# Shaping a minibinder against Campylobacter acyl-CoA thioesterase

The target is acyl-CoA thioesterase from Campylobacter, possibly a single domain of it: MMEFRYKIRVEFYDVDSMDVVWHGNYIKYFEAARCAFLREIGYDYANFRDDGFALPVVKLDIKYIKPLFFGDEAEILVRLKDATTMLKLEYQVLKDGEILNIANSTQVCVDIQKRLSMYELPSGFYRALKAKYEN

The starting minibinder is: GLSASEIKERAREYQRRLKKAKDNAELERILKELVQFLLENGVIDEEERENLELLIEFSMSDDFDGRASARHAYEALYRLIEEYAAQ

This is the structural model for those sequences.
């Protein structure tokens, strides 16, 4: 399974007056986890940019099952669900063996110079996946 | 079911329709019809159909040149037919 675990700690700036993580801050947690996963794969956002691509998010869904509170330590499990035409990732927020949150993101690869949406990810990305997971 | 060459011939009819389209809305509609045709003929599955429709919708937004985007989309869909035929 192409996946990565990213550790987080809920900070004071993440929470509201009830010490509950504000729902929008989950997007930041997921982005940090995604960045770490792409670095682990060996083809991160810097590689996309250097190869002339942007990777905008076109869809994000989040299910809030149980809250995170100030001071909580949790893990985000990021899984590669599909990379055939678009980058599709699943996120699970895990604390003490429980799933507290589930999310899915979809990103499209855009050729910046040509101003076109690509119907695949860059060849460098597929080479990095193969090198990481098929050796 | 249709043969790979019959599917290619039908796809070229969609290409001709794209060339005559008057605006981005018509381009998008024709591309989605082609995606549905590929699903019905087993070239793609339902998950691929959903993904391609989302990508077509994004690619046909006002942020992109509509005709260039549609040509690129058609070329990508045609490649899927070629890959299917090579199995």
């Amino acid at each position: 399974m192409m996946e990565f675990r990213y550790k987080i700690r809920v900070e004071f700036y993440d929470v509201d007056s009830m010490d509950v993580v504000w729902h929008g801050n989950y997007i930041k947690y997921f982005e940090a986890a995604r960045c770490a996963f792409l670095r682990e794969i060996g083809y991160d956002y810097a590689n996309f940019r250097d190869d002339g691509f942007a990777l905008p998010v076109v869809k994000l869904d989040i299910k809030y099952i149980k809250p995170l509170f100030f001071g909580d330590e949790a893990e985000i499990l990021v899984r590669l669900k599909d990379a055939t035409t678009m980058l599709k990732l699943e996120y699970q927020v895990l604390k003490d063996g429980e799933i507290l949150n589930i999310a899915n993101s979809t990103q499209v690869c855009v050729d910046i110079q040509k101003r076109l949406s690509m119907y695949e990810l860059p060849s460098g990305f597929y080479r990095a996946l193969k090198a990481k997971y098929e050796n | 079911g249709l043969s790979a060459s019959e599917i290619k011939e039908r796809a070229r009819e969609y290409q001709r329709r794209l060339k005559k389209a008057k605006d981005n809305a018509e381009l998008e509609r024709i591309l989605k019809e082609l995606v549905q045709f590929l699903l019905e003929n087993g070239v793609i599955d339902e998950e691929e159909r959903e993904n391609l429709e989302l990508l077509i919708e994004f690619s046909m937004s006002d942020d992109f040149d509509g005709r260039a985007s549609a040509r690129h989309a058609y070329e990508a869909l045609y490649r899927l037919i070629e890959e299917y035929a090579a199995q």

Every structure and change in binding described here is a computational prediction, unconfirmed by measurement.

## Helix 3 and the target's strands

Does making N51→K, L54→A, A68→E and H72→D in the binder favour binding or disfavour it? It strongly disfavours predicted binding. No reliable complex emerges, so we reason from the original contacts. Binder N51 hydrogen-bonds to target K88, which may repel a lysine, while alanine probably cannot replace L54 against target V58, K59 and M86. The starting design remains the parent, the sequence on which variants are built until one improves on it.

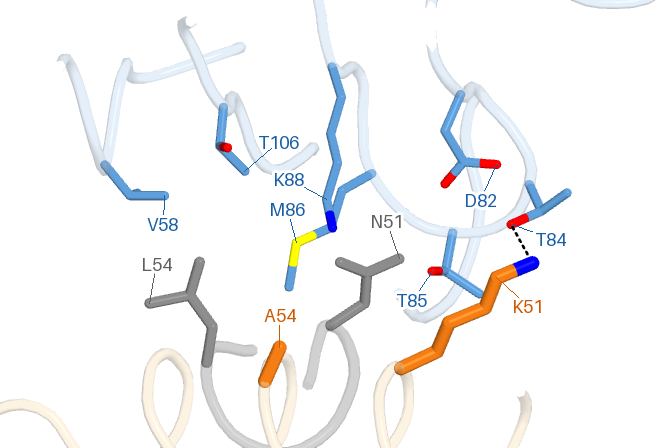
Binder N51→K and L54→A near target V58, M86 and K88, with old side chains gray, new ones orange and target residues blue. Only one of the repeated predictions is pictured each time, with dashes for its possible hydrogen bonds; the text follows the consensus of the predictions, so the two can differ.

Good or bad for binding: E47→Q, N51→T, L52→F and R79→H? Bad, by prediction. Binder T51 keeps the hydrogen bond to target K88, and F52 still rests on target Y119. H79, however, gives up the salt bridge to target E120, which may contribute to the loss.

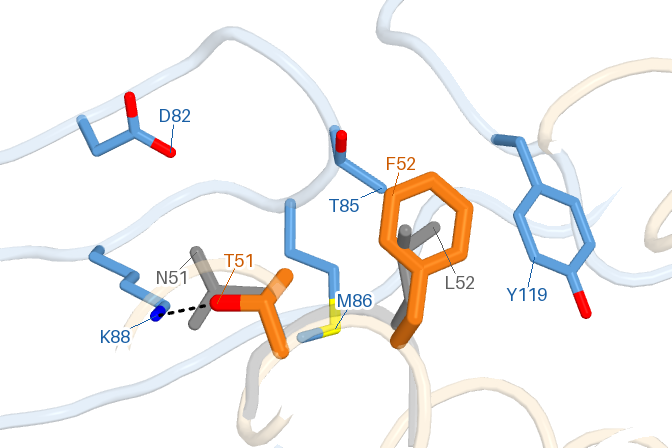
Binder N51→T and L52→F with target T85, M86, K88 and Y119.

Now, F58→Y with D63→Q: good idea or bad idea? Good idea; predicted affinity rises, and this becomes the parent. The tyrosine keeps a ring on the target's nonpolar P56, V58 and V108, though it leaves V110. Binder Q63 retains the backbone hydrogen bond to target R115, and binder H72 gains contact with target M118. These small differences do not clearly explain the gain.

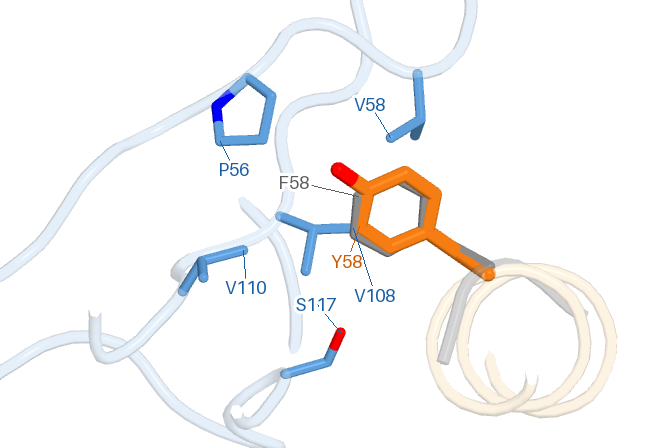
Binder F58→Y among target P56, V58, V108 and V110.

Would you call N51→M, S69→Y, A76→V and R79→N a gain or a loss? Seemingly a large loss in predicted binding, with no dependable placement on the target. Methionine cannot reproduce N51's hydrogen bond to target K88, and valine may crowd target Y119 where the binder's small A76 fits.

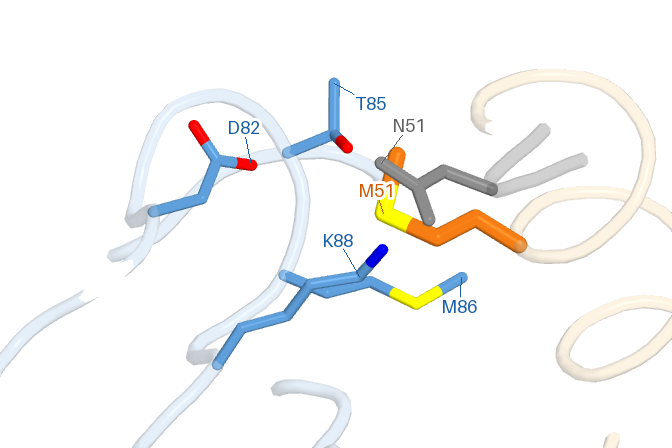
Binder N51→M beside target D82, T85, M86 and K88.

Is the variant with N51→H, Y58→F, S69→A and H72→S going to bind worse? Yes, far worse in the model, and its position is uncertain. Phenylalanine is accommodated in the starting design, so suspicion falls more on disturbing N51's bond to target K88 or removing the H72 ring from target M118 and Y119.

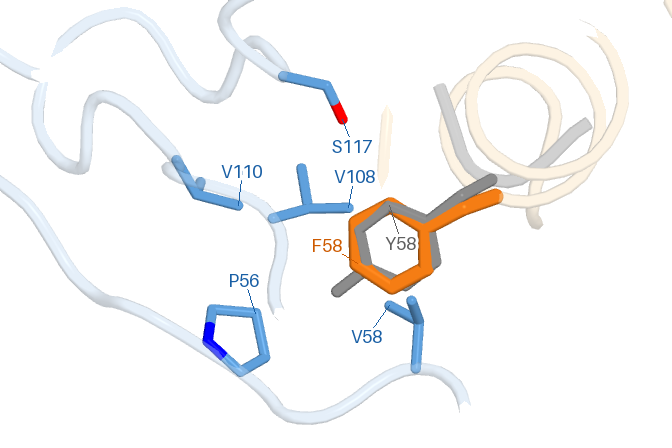
Binder Y58→F with target P56, V58, V108 and V110.

Does L55→D with Y58→R favour binding or disfavour it? The prediction is heavily against it, and offers no trustworthy complex. In the parent, L55 lies against target M86, V108 and Y119, next to the patch covered by Y58. Burying charges on this largely nonpolar surface probably carries a steep cost, since they must shed their water.

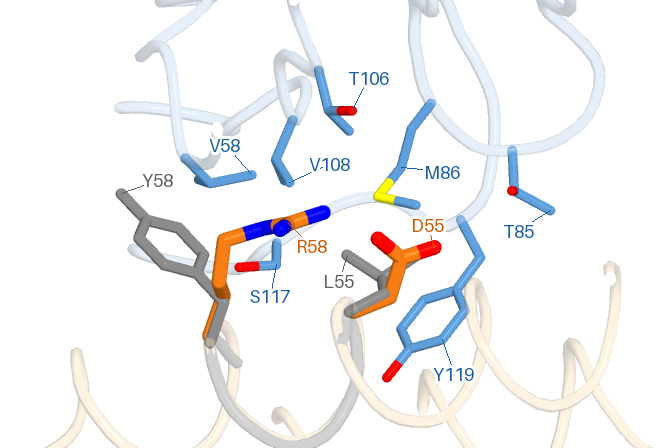
Binder L55→D and Y58→R, overlaid on the parent's pose, near target V58, M86, V108 and Y119.

## The target loops around M86 and Y119

Good or bad for binding: S69→A with Y74→F? Neither; computed binding is about level, and the parent stays. Binder position 69 only grazes target L116 before and after, and position 74 makes no lasting contact. Binder H72 loses target M118 at no evident cost.

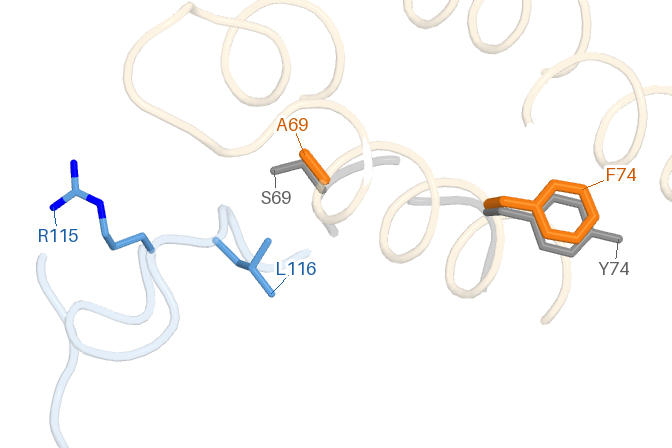
Binder S69→A and Y74→F with target R115 and L116.

How about L55→M, Y58→T, S59→G and A76→R: good idea or bad? Bad idea; modelled binding drops sharply. Binder M55 adds target M118 and R76 stays on target Y119, but T58 keeps only target V108, leaving P56 and V58. Target Y119 also loses binder I56's packing and S59's hydrogen bond. The missing ring is a plausible cause, and glycine may loosen the helix.

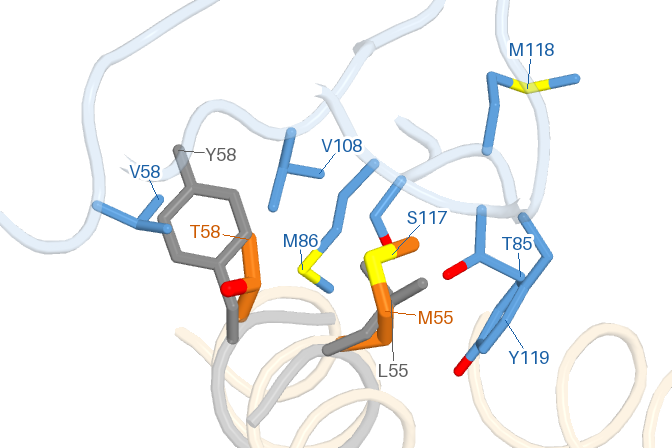
Binder L55→M and Y58→T near target V58, M86, V108, M118 and Y119.

In your view, are E48→R, N51→D, S59→A and S69→Q a gain or a loss? A predicted gain, giving us a new parent. Binder R48 hydrogen-bonds to target T85, where E48 had no stable partner. Binder D51 and E47 both form salt bridges with target K88, while Q69 reaches far enough to lie against target L116 and hydrogen-bond to S117's side chain and backbone. Together these apparently outweigh the costs: D51 sits near the like-charged target D82, A59 cannot hydrogen-bond to target Y119, and binder F64 leaves target V110 and L116.

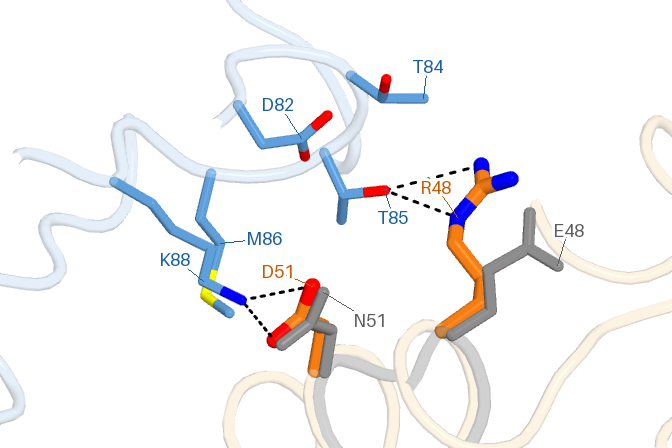
Binder N51→D and E48→R beside target D82, T85, M86 and K88.

Will R48→L, D51→Q, Y58→L and H72→Q make binding worse? Yes, much worse by computation, with no settled binding mode. The substitutions remove the groups that pair with target T85 and K88, along with the rings against target V58 and Y119. Any of these could matter.

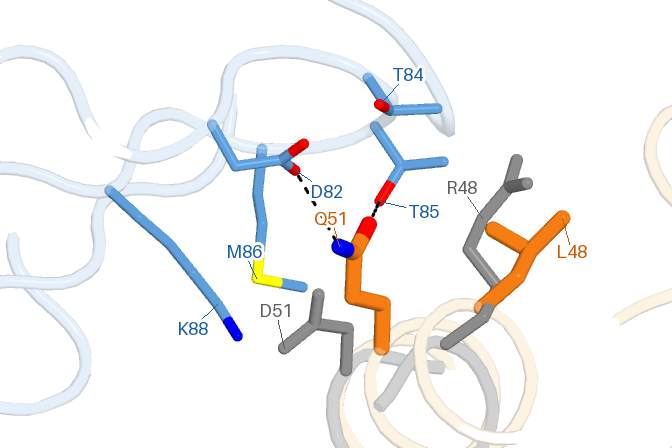
Binder D51→Q and R48→L near target T85, M86 and K88.

Do R48→Q, D51→I, A59→W and A73→D favour binding or disfavour it? They are expected to disfavour it greatly. Binder I51 finds target K59, M86 and T106, and W59 meets target V110 and R115 through S117. But the binder shifts, its links from positions 48 and 51 to target T85 and K88 vanish, and its L54 and Y58 lose part of their packing. Charged D73 scarcely reaches target Y119. New contacts seem to be poor compensation for displaced ones.

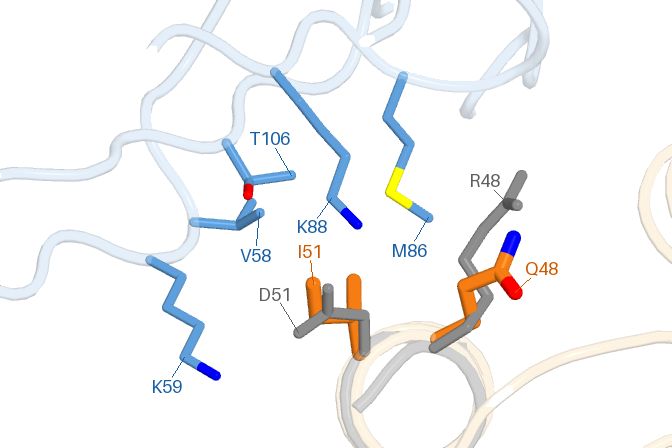
Binder D51→I and R48→Q near target K59, M86, K88 and T106, with the parent overlaid on the new pose.

Good or bad for binding: E47→L, R48→Y, D51→L and L55→F? Very bad, the model says, and it cannot place the binder with confidence. Leucines cannot replace the two salt bridges to target K88, and phenylalanine may be too bulky for L55's place among target M86, V108 and Y119.

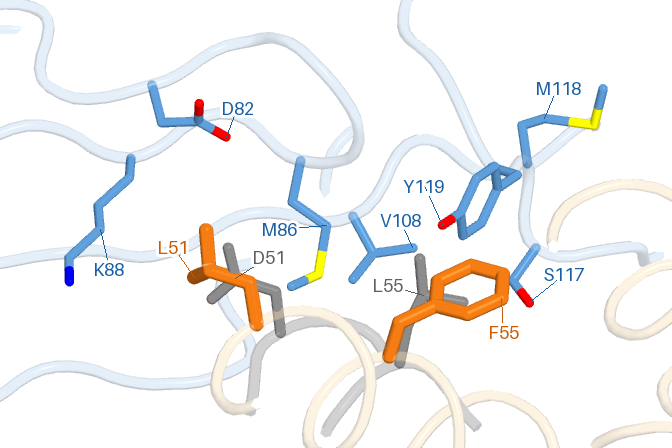
Binder L55→F and D51→L with target M86, K88, V108 and Y119.

And just D51→L with Y58→M: good idea or bad? Bad idea; predicted binding falls steeply, leaving no convincing complex. Leucine removes a charge partner for target K88, and flexible methionine may cover target P56, V58 and V108 less well than a flat ring. We cannot separate the two effects.

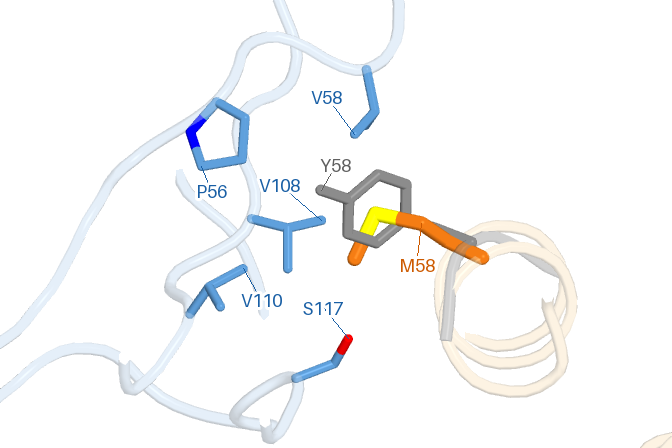
Binder Y58→M among target P56, V58, V108 and V110.

## Helices 3 and 4 across the site

Would you judge E47→Q, L54→M, Q69→W and H72→S a gain or a loss? A large computed loss. Binder Q47 forfeits the salt bridge to target K88, and M54 keeps target M86 but leaves V58, K59 and T106. W69 holds the backbone bond to target S117 without the side-chain one, and S72 only brushes target Y119. Binder D51, L52 and L55 also lose packing, suggesting a widely loosened interface.

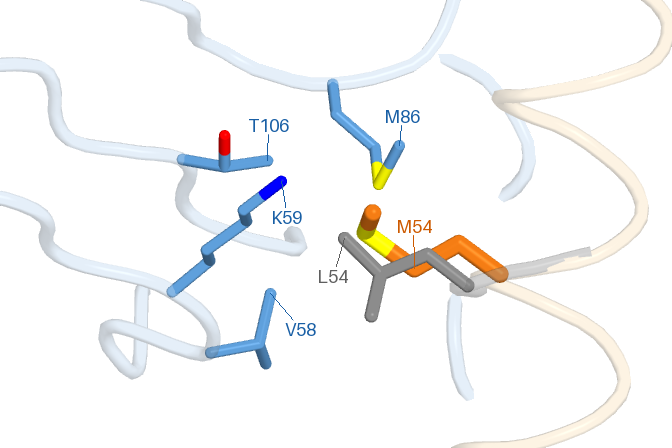
Binder L54→M beside target V58, K59, M86 and T106.

Is the variant with D51→E, I56→F, A59→L and A68→Y going to bind worse? Yes, far worse, by prediction. Locally, all seems well: E51 still pairs with target K88, and F56, L59 and Y68 meet target Y119, S117 and L116 respectively. Yet binder H72 and A73 come off target Y119, and Q69 trades a bond to target S117 for one to R115's backbone. The added bulk may push helix 4 aside.

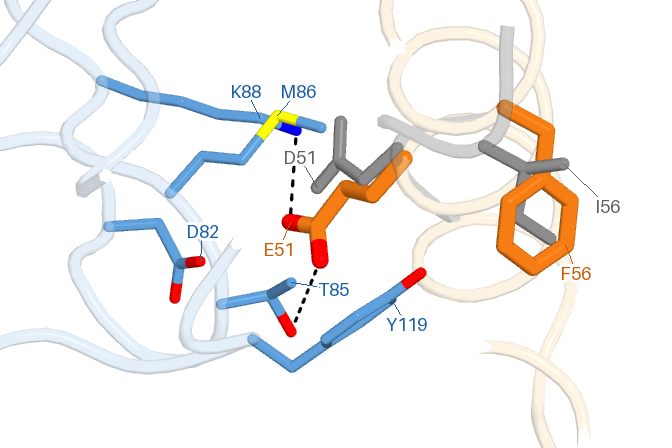
Binder D51→E and I56→F with target D82, T85, K88 and Y119.

Do R16→A, N41→S, A68→K and R79→K favour binding or disfavour it? They favour it in the model, and all are carried forward. Where A68 merely skims target L116, the longer K68 hydrogen-bonds to the backbone of target K114. Binder K79 hardly reaches target E120, and positions 16 and 41 have no persistent target contact. The new bond is the likeliest explanation, though no variant isolates it.

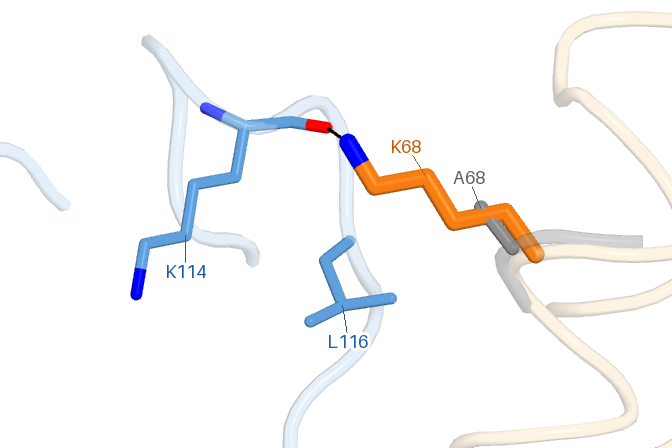
Binder A68→K near target K114 and L116.

Good or bad for binding: L54→Y, I56→V, K68→Y and K79→V? Very bad, as computed. Binder Y54 gains a bond to target V58's backbone but leaves K59 and T106, while Y68 exchanges the bond to target K114 for contact with L116. V56 stays on target Y119, and V79 has no regular partner. Binder E47 also loses its salt bridge and L55 leaves target M86, so the larger residue at 54 may unseat helix 3.

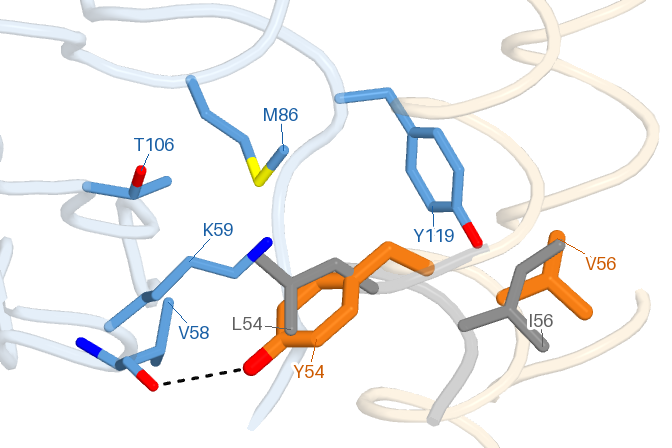
Binder L54→Y and I56→V with target V58, K59, M86, T106 and Y119.

## The whole interface

The best design carries R16→A, N41→S, E48→R, N51→D, F58→Y, S59→A, D63→Q, A68→K, S69→Q and R79→K. It is predicted to bind far better than the start, with a confidently modelled interface.

Its sequence is: GLSASEIKERAREYQARLKKAKDNAELERILKELVQFLLESGVIDEERREDLELLIEYAMSDQFDGRKQARHAYEALYKLIEEYAAQ

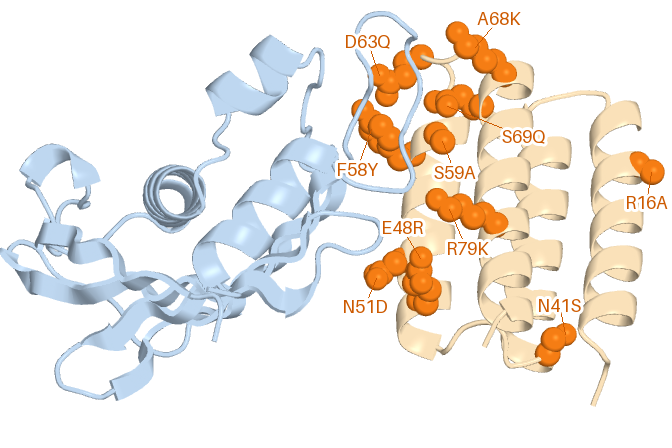
The whole complex, with the target pale blue, the binder pale orange and side chains that differ from the start as orange spheres.

So what does this target want? The predictions favour a nonpolar centre on helix 3: leucines at binder positions 54 and 55 around target M86, and an aromatic ring at 58 over target P56, V58 and V108. Binder L52, I56, H72, A73 and A76 gather around target Y119.

At the edges, they favour polar partners: acidic E47 and D51 for target K88, R48 for target T85, Q69 for target S117 and K68 for the backbone of target K114.

They disfavour variants that put charge in the centre, drop the rings at binder 58 or 72, make 51 nonpolar, or add bulk at 54, 56 or 59. Because the substitutions always come in groups, each preference for a single position remains an inference.